Student: The target is the cation transport ATPase of Halobacteroides halobius, possibly a single domain of it: MINSCLGGVKLETANFKVKGITSPQAKSSIESALNKLEGVSQAKFNLKQERQGQVNVKFDKQKTKLKDLKTEVRATGYEVS

The starting minibinder is: SLSPEEEHAILARRVAIILKNVEGKSEKELKKLKKQYEEIRPEMRKLIPKLPKEVAEKIKQEAKDTEEYFDQLIEIRKNQ

Predicted complex (target, then binder):
């Protein structure tokens, strides 16, 4: 609650590829799943190639980790490298 | 004679067939597929007031997602 008042929310940015994109719901599914995680302040998915995209996440590394972000995307049904 | 739910299922299947056809398509072919999708949208909109609110909101979100998806695919092919 008071992190901004203490001069330091430590937001990290993660970027990773996602494969297996076969439908338009991928963007909303991935972003919704990631945005529900504690510590995620922004999650964006962008299609980059047929069936493949990239996720960009701003998050608090004290509350969640890159491994957890990737695991959550895999749980929604996509391949993460 | 079809219920709104049955009409929705038929239209959703037509959209699914269009979307399965996007793989490997050129920019020009993708624009034709997008046009086919856009021709379904008025029929889908007529169903929105006849369907449960949760289903109607899902239809609206899927339309936004689908438009963005086609635009992204077309942009990808345009840059090749």
């Amino acid at each position: 609650m008071i992190n901004s008042c203490l001069g330091g929310v430590k937001l990290e940015t993660a970027n990773f590829k996602v494969k297996g994109i076969t439908s338009p719901q991928a963007k909303s599914s991935i972003e919704s799943a990631l945005n529900k995680l504690e510590g995620v302040s922004q999650a964006k998915f962008n299609l980059k190639q047929e069936r493949q995209g990239q996720v960009n996440v701003k998050f608090d590394k004290q509350k969640t980790k890159l491994k957890d972000l990737k695991t959550e995307v895999r749980a929604t049904g996509y391949e993460v490298s | 004679s079809l219920s709104p739910e049955e009409e929705h299922a038929i239209l959703a299947r037509r959209v699914a067939i269009i979307l399965k056809n996007v793989e490997g398509k050129s920019e020009k072919e993708l624009k034709k597929l997008k046009k086919q999708y856009e021709e379904i949208r008025p029929e889908m909109r007529k169903l929105i007031p006849k369907l449960p609110k949760e289903v109607a909101e899902k239809i609206k979100q899927e339309a936004k997602d689908t438009e963005e998806y086609f635009d992204q695919l077309i942009e990808i092919r345009k840059n090749q």

None of these binders has been made or tested, so all structures and outcomes are predictions.

Could changing the binder's tyrosine 69 to tryptophan and arginine 77 to lysine boost binding?

Tutor: No, predicted binding stays level, so the starting sequence remains the working design. On the binder's third helix, Tyr69 rests against the target's Ser23, Pro24 and Leu47. Tryptophan keeps the first two but loses Leu47, while lysine preserves the salt bridge to the target's Glu50. Opposing effects could be hidden in this pair.

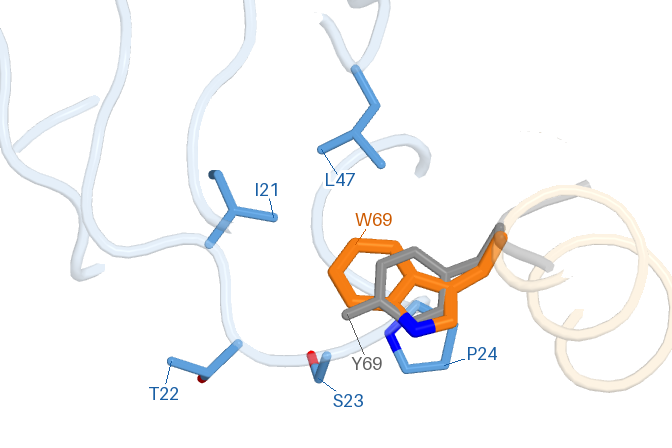
Tyrosine 69 to tryptophan, with the old side chain gray, the new one orange, and target residues including Ser23, Pro24 and Leu47 blue. The close-ups each come from a single predicted structure, whose polar contacts are dashed; some don't hold up in repeat predictions, and the text doesn't count them.

Student: If the binder carried glutamate 62 to threonine and leucine 73 to alanine, would it bind more strongly?

Tutor: No, it is predicted to weaken, with no reliable bound arrangement. Glu62 only grazes the target's Gln25, whereas Leu73 lies against its Leu47. Losing that hydrophobic contact is a plausible cause, though the substitutions aren't separated.

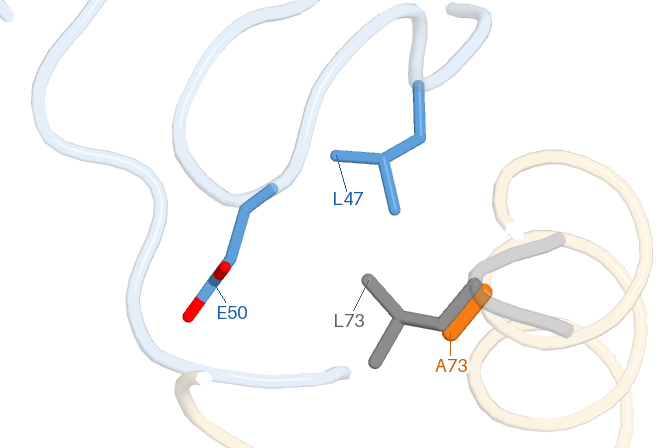
Leucine 73 to alanine, with target Leu47 and Glu50.

Student: Does a candidate with lysine 28 to glutamate retain, exceed or fall short of the working design's binding?

Tutor: It is predicted to retain it. Neither side chain at this second-helix position contacts the target consistently, which probably explains why reversing the charge matters so little.

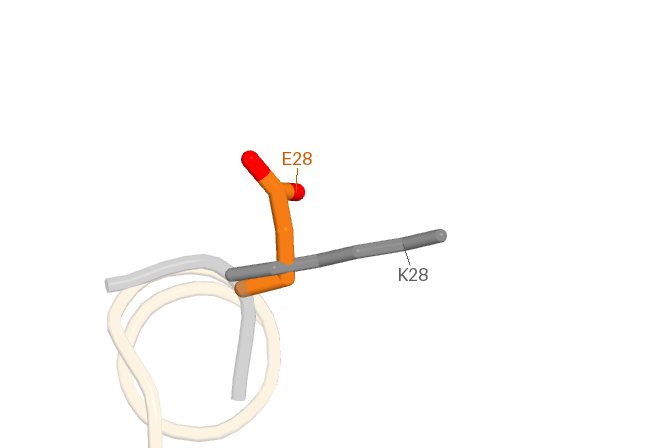
Lysine 28 to glutamate, with no target residue near enough to draw.

Student: After tyrosine 69 to phenylalanine, does binding go down?

Tutor: Yes, predicted binding drops. The ring still meets the target's Pro24 and Leu47, but no longer Ser23. The binder's Leu73 also leaves Leu47, and its Ile76 leaves Gln49, although Glu62 settles against Gln25. Only a hydroxyl is removed, so that group may help seat the helix.

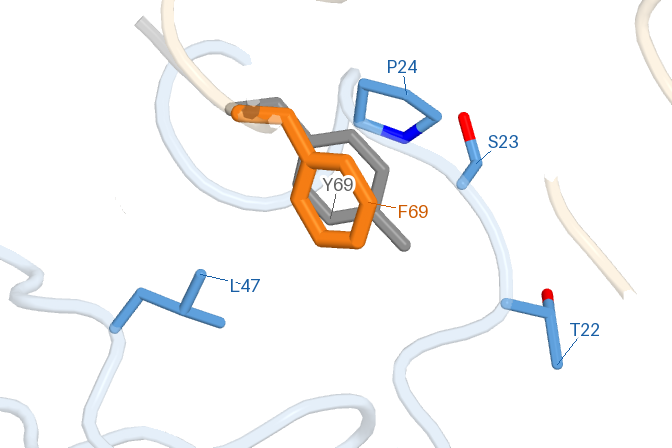
Tyrosine 69 to phenylalanine, with target Ser23, Pro24 and Leu47.

Student: Could glutamate 23 to alanine with arginine 77 to valine improve binding?

Tutor: No, it is expected to stay level. In the binder's loop, Glu23 forms a salt bridge with the target's Arg51 but sits near the like-charged Glu50. Alanine removes both interactions, and valine gives up the bridge from position 77 to Glu50. Relief from repulsion may offset the lost attractions.

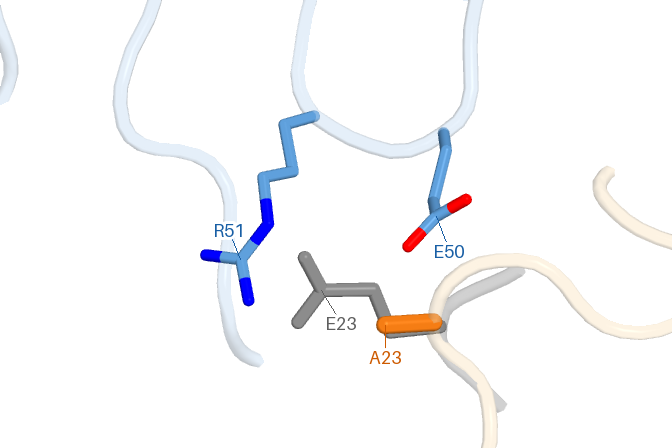
Glutamate 23 to alanine, with target Glu50 and Arg51.

Student: With tyrosine 69 to alanine and arginine 77 to isoleucine, would binding get stronger?

Tutor: No, it is expected to be far weaker, and no dependable pose emerges. Alanine lacks the ring that spans the target's Ser23, Pro24 and Leu47, and isoleucine cannot form a salt bridge. The previous candidate tolerated losing that bridge, so the missing ring is the likelier cause.

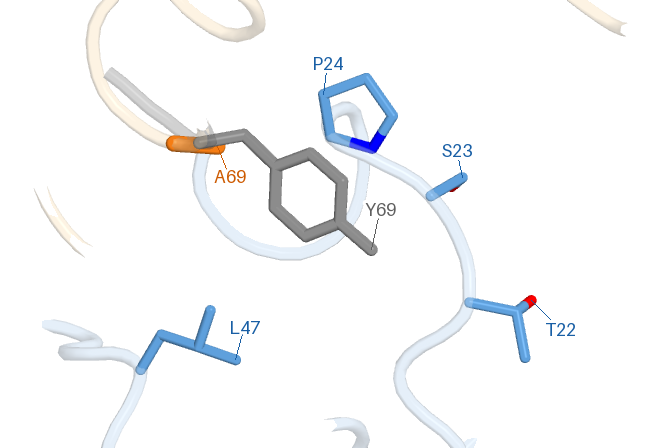
Tyrosine 69 to alanine, overlaid on the working design's pose, with target Ser23, Pro24 and Leu47.

Student: How does threonine 66 to phenylalanine with tyrosine 69 to valine compare with the working design?

Tutor: Its predicted binding falls short. Phe66 keeps threonine's contact with the target's Pro24 and adds Gln25, but Val69 trades Ser23 and Leu47 for Lys27. The binder's Asp65 also shifts from Pro24 toward the target's negative Glu31. A neighboring ring apparently cannot stand in for tyrosine.

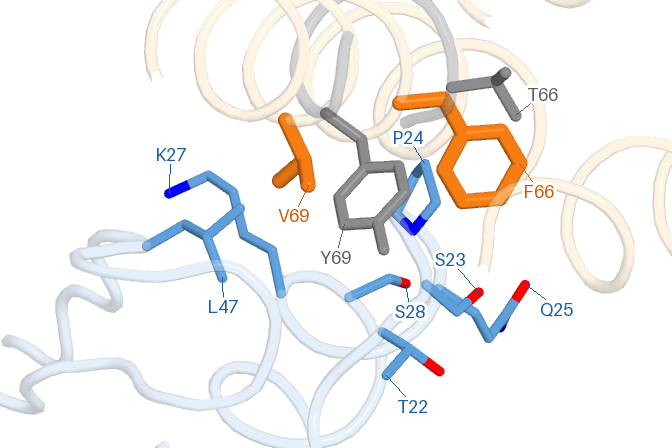
Tyrosine 69 to valine and threonine 66 to phenylalanine, with target Ser23, Pro24, Gln25, Lys27 and Leu47.

Student: Does binding drop after glutamate 23 to tryptophan and lysine 25 to arginine?

Tutor: No, it is predicted to rise, and this becomes the working design. Trp23 gives up the salt bridge but lies across the target's Thr22, Glu50 and Arg51 without charge repulsion. Arg25 brushes Glu50, where lysine had no steady contact, and the binder's Arg77 now nestles against Glu50 too. The broad ring may explain the gain, but neither substitution is isolated.

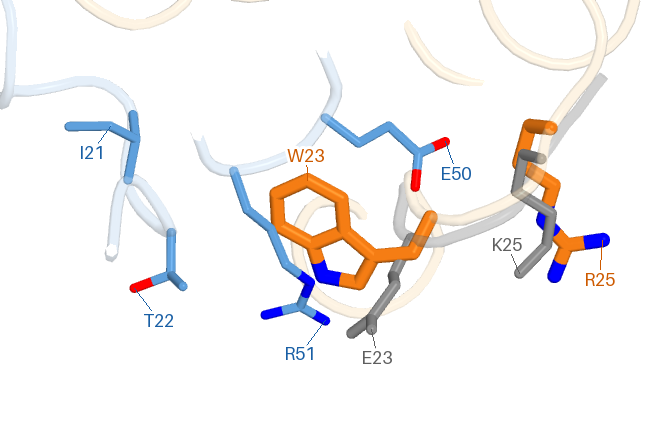
Glutamate 23 to tryptophan and lysine 25 to arginine, with target Thr22, Glu50 and Arg51.

Student: Could tyrosine 69 to phenylalanine with leucine 73 to alanine add to that?

Tutor: No, the pair is predicted to reduce binding. Phe69 again loses the target's Ser23, and Ala73 hardly reaches Leu47. The binder's Gln72 gains hydrogen bonds to the target's Asn46 and the Leu47 backbone, but these seem not to repay the lost packing.

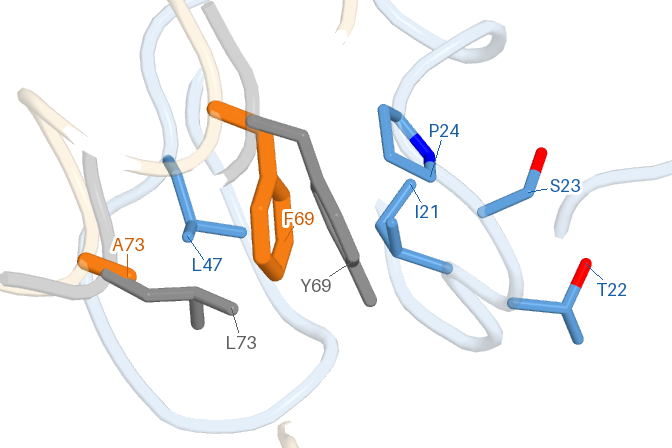
Tyrosine 69 to phenylalanine and leucine 73 to alanine, with target Ser23, Pro24 and Leu47.

Student: If the binder had aspartate 65 to asparagine and threonine 66 to isoleucine, would it hold more tightly?

Tutor: No, the prediction is weaker binding. Both third-helix positions still touch the target's Pro24, but Asn65 loses aspartate's contact with Gln25 and its hydrogen bond to Ser28. A carboxylate may accept that bond better than an amide, although isoleucine could share the blame.

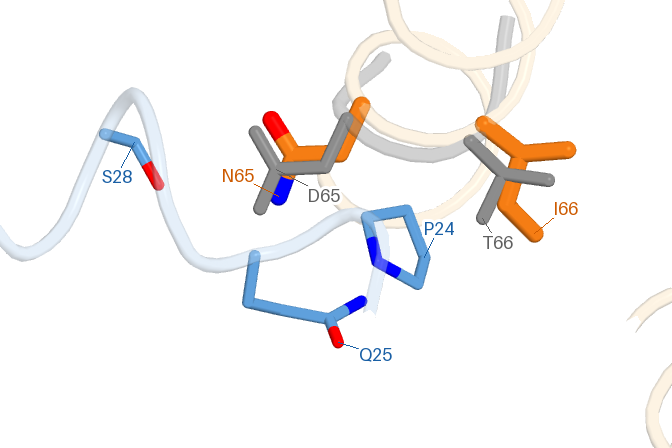
Aspartate 65 to asparagine and threonine 66 to isoleucine, with target Pro24, Gln25 and Ser28.

Student: Does tryptophan 23 to leucine retain, exceed or fall short of the current binding?

Tutor: It retains it in the predictions, and the working design keeps tryptophan. Leucine still covers the target's Thr22 and Glu50, though not Arg51. This suggests that a sizeable nonpolar side chain is enough here, aromatic or not.

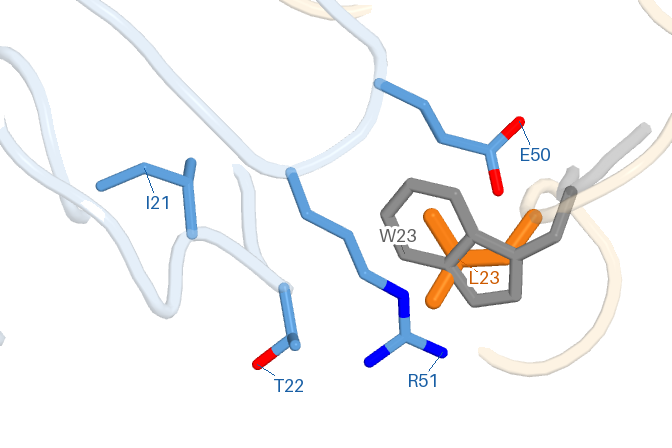
Tryptophan 23 to leucine, with target Thr22, Glu50 and Arg51.

Student: After tyrosine 69 to methionine, does binding fall?

Tutor: Yes, computed binding falls. Methionine reaches the target's Ser23 and Pro24 but misses Leu47, despite a new hydrogen bond from the binder's Gln72 to Asn46. A flexible chain seems less able than tyrosine to span both patches.

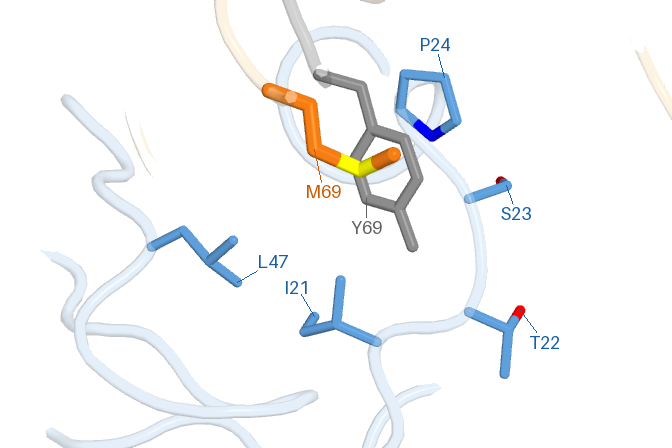
Tyrosine 69 to methionine, with target Ser23, Pro24 and Leu47.

Student: Could glutamine 72 to alanine strengthen binding?

Tutor: Yes, it is predicted to, and it joins the working design. Both residues touch the target's Leu47, and the binder's Arg77 actually loses some packing against Glu50, so the contacts don't explain the gain. Alanine favors helices, and its methyl group may suit a hydrophobic neighbor better than a polar amide does.

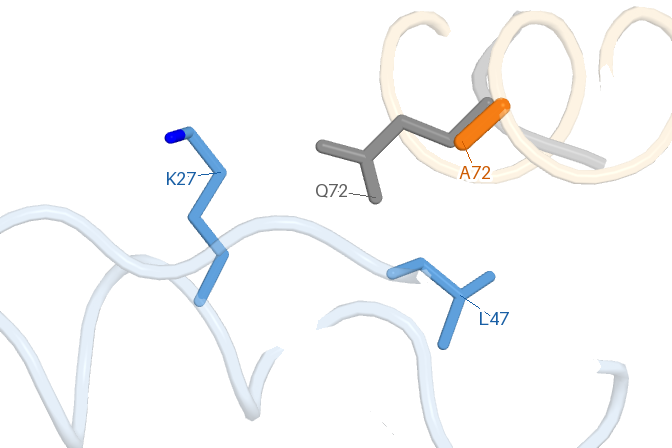
Glutamine 72 to alanine, with target Lys27 and Leu47.

Student: If the binder carried arginine 77 to lysine alone, would binding get stronger?

Tutor: Yes, modelled binding gets stronger, and the working design takes this substitution too. Lysine keeps the salt bridge to the target's Glu50 and also packs against it, though the binder's Thr66 slips off Pro24. The slimmer side chain may fit better in this setting.

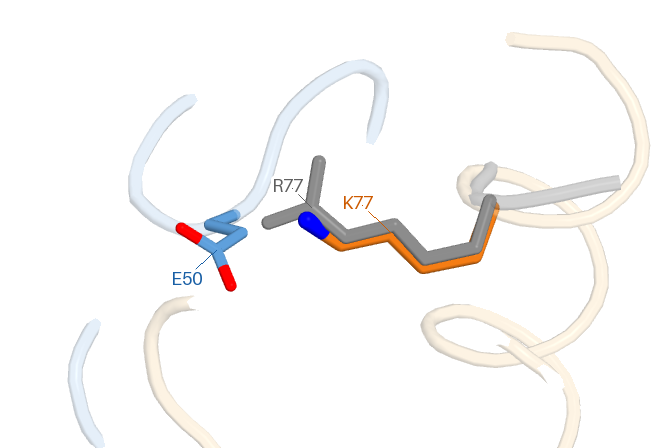
Arginine 77 to lysine, with target Glu50.

Student: Where does tryptophan 23 to glutamate with tyrosine 69 to tryptophan stand against that design?

Tutor: Its predicted binding falls far short. Glu23 regains the bridge to the target's Arg51, but surrenders the loop's packing and again puts negative charge beside Glu50. Trp69 gains Thr22 while losing Leu47, and Lys77 stops packing against Glu50. Disturbing both regions together may explain the size of the drop.

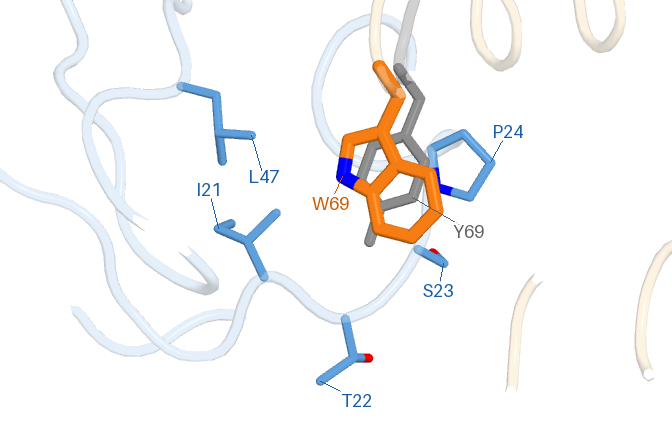
Tyrosine 69 to tryptophan, with target Thr22, Ser23, Pro24 and Leu47.

Student: Does binding go down after leucine 19 to phenylalanine and alanine 72 to proline?

Tutor: Yes, predicted binding drops sharply. Position 19, on the first helix, still touches the target's Pro24, and position 72 still touches Leu47, so the contacts offer little explanation. Proline lacks the backbone NH that a helix needs and may distort it, though phenylalanine could also crowd the site.

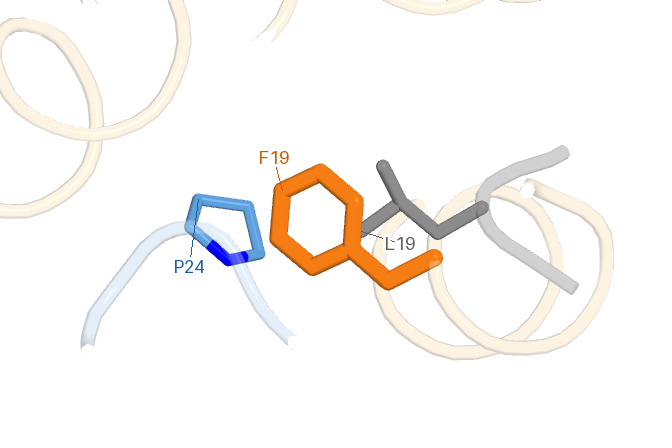
Leucine 19 to phenylalanine, with target Pro24.

Student: Which design is best overall?

Tutor: The one with glutamate 23 to tryptophan, lysine 25 to arginine, glutamine 72 to alanine and arginine 77 to lysine. It is predicted to bind far better than the start, with a confidently modelled interface: SLSPEEEHAILARRVAIILKNVWGRSEKELKKLKKQYEEIRPEMRKLIPKLPKEVAEKIKQEAKDTEEYFDALIEIKKNQ

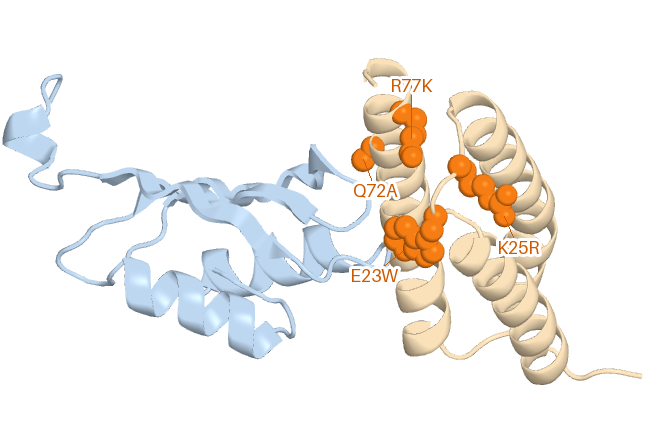
The final complex, with the target pale blue, the binder pale orange and the side chains that differ from the start as orange spheres.

Student: What does this target want from a binder?

Tutor: The predictions favor cover for two target patches. Around Pro24, the binder uses Leu19 and Asp65, whose carboxylate also hydrogen-bonds to the target's Ser28. Around Leu47, it uses a small Ala72 and the larger hydrophobic Leu73 and Ile76. Tyr69 links the patches, and no candidate replacing it comes out ahead.

Near the target's Glu50, the predictions favor tryptophan or leucine at binder position 23 and lysine at 77, alongside a backbone hydrogen bond from Gly24. They argue against replacing Tyr69 and, less firmly because those substitutions come in pairs, against shrinking Leu73, neutralizing Asp65, returning an acid to position 23 or putting proline in the third helix.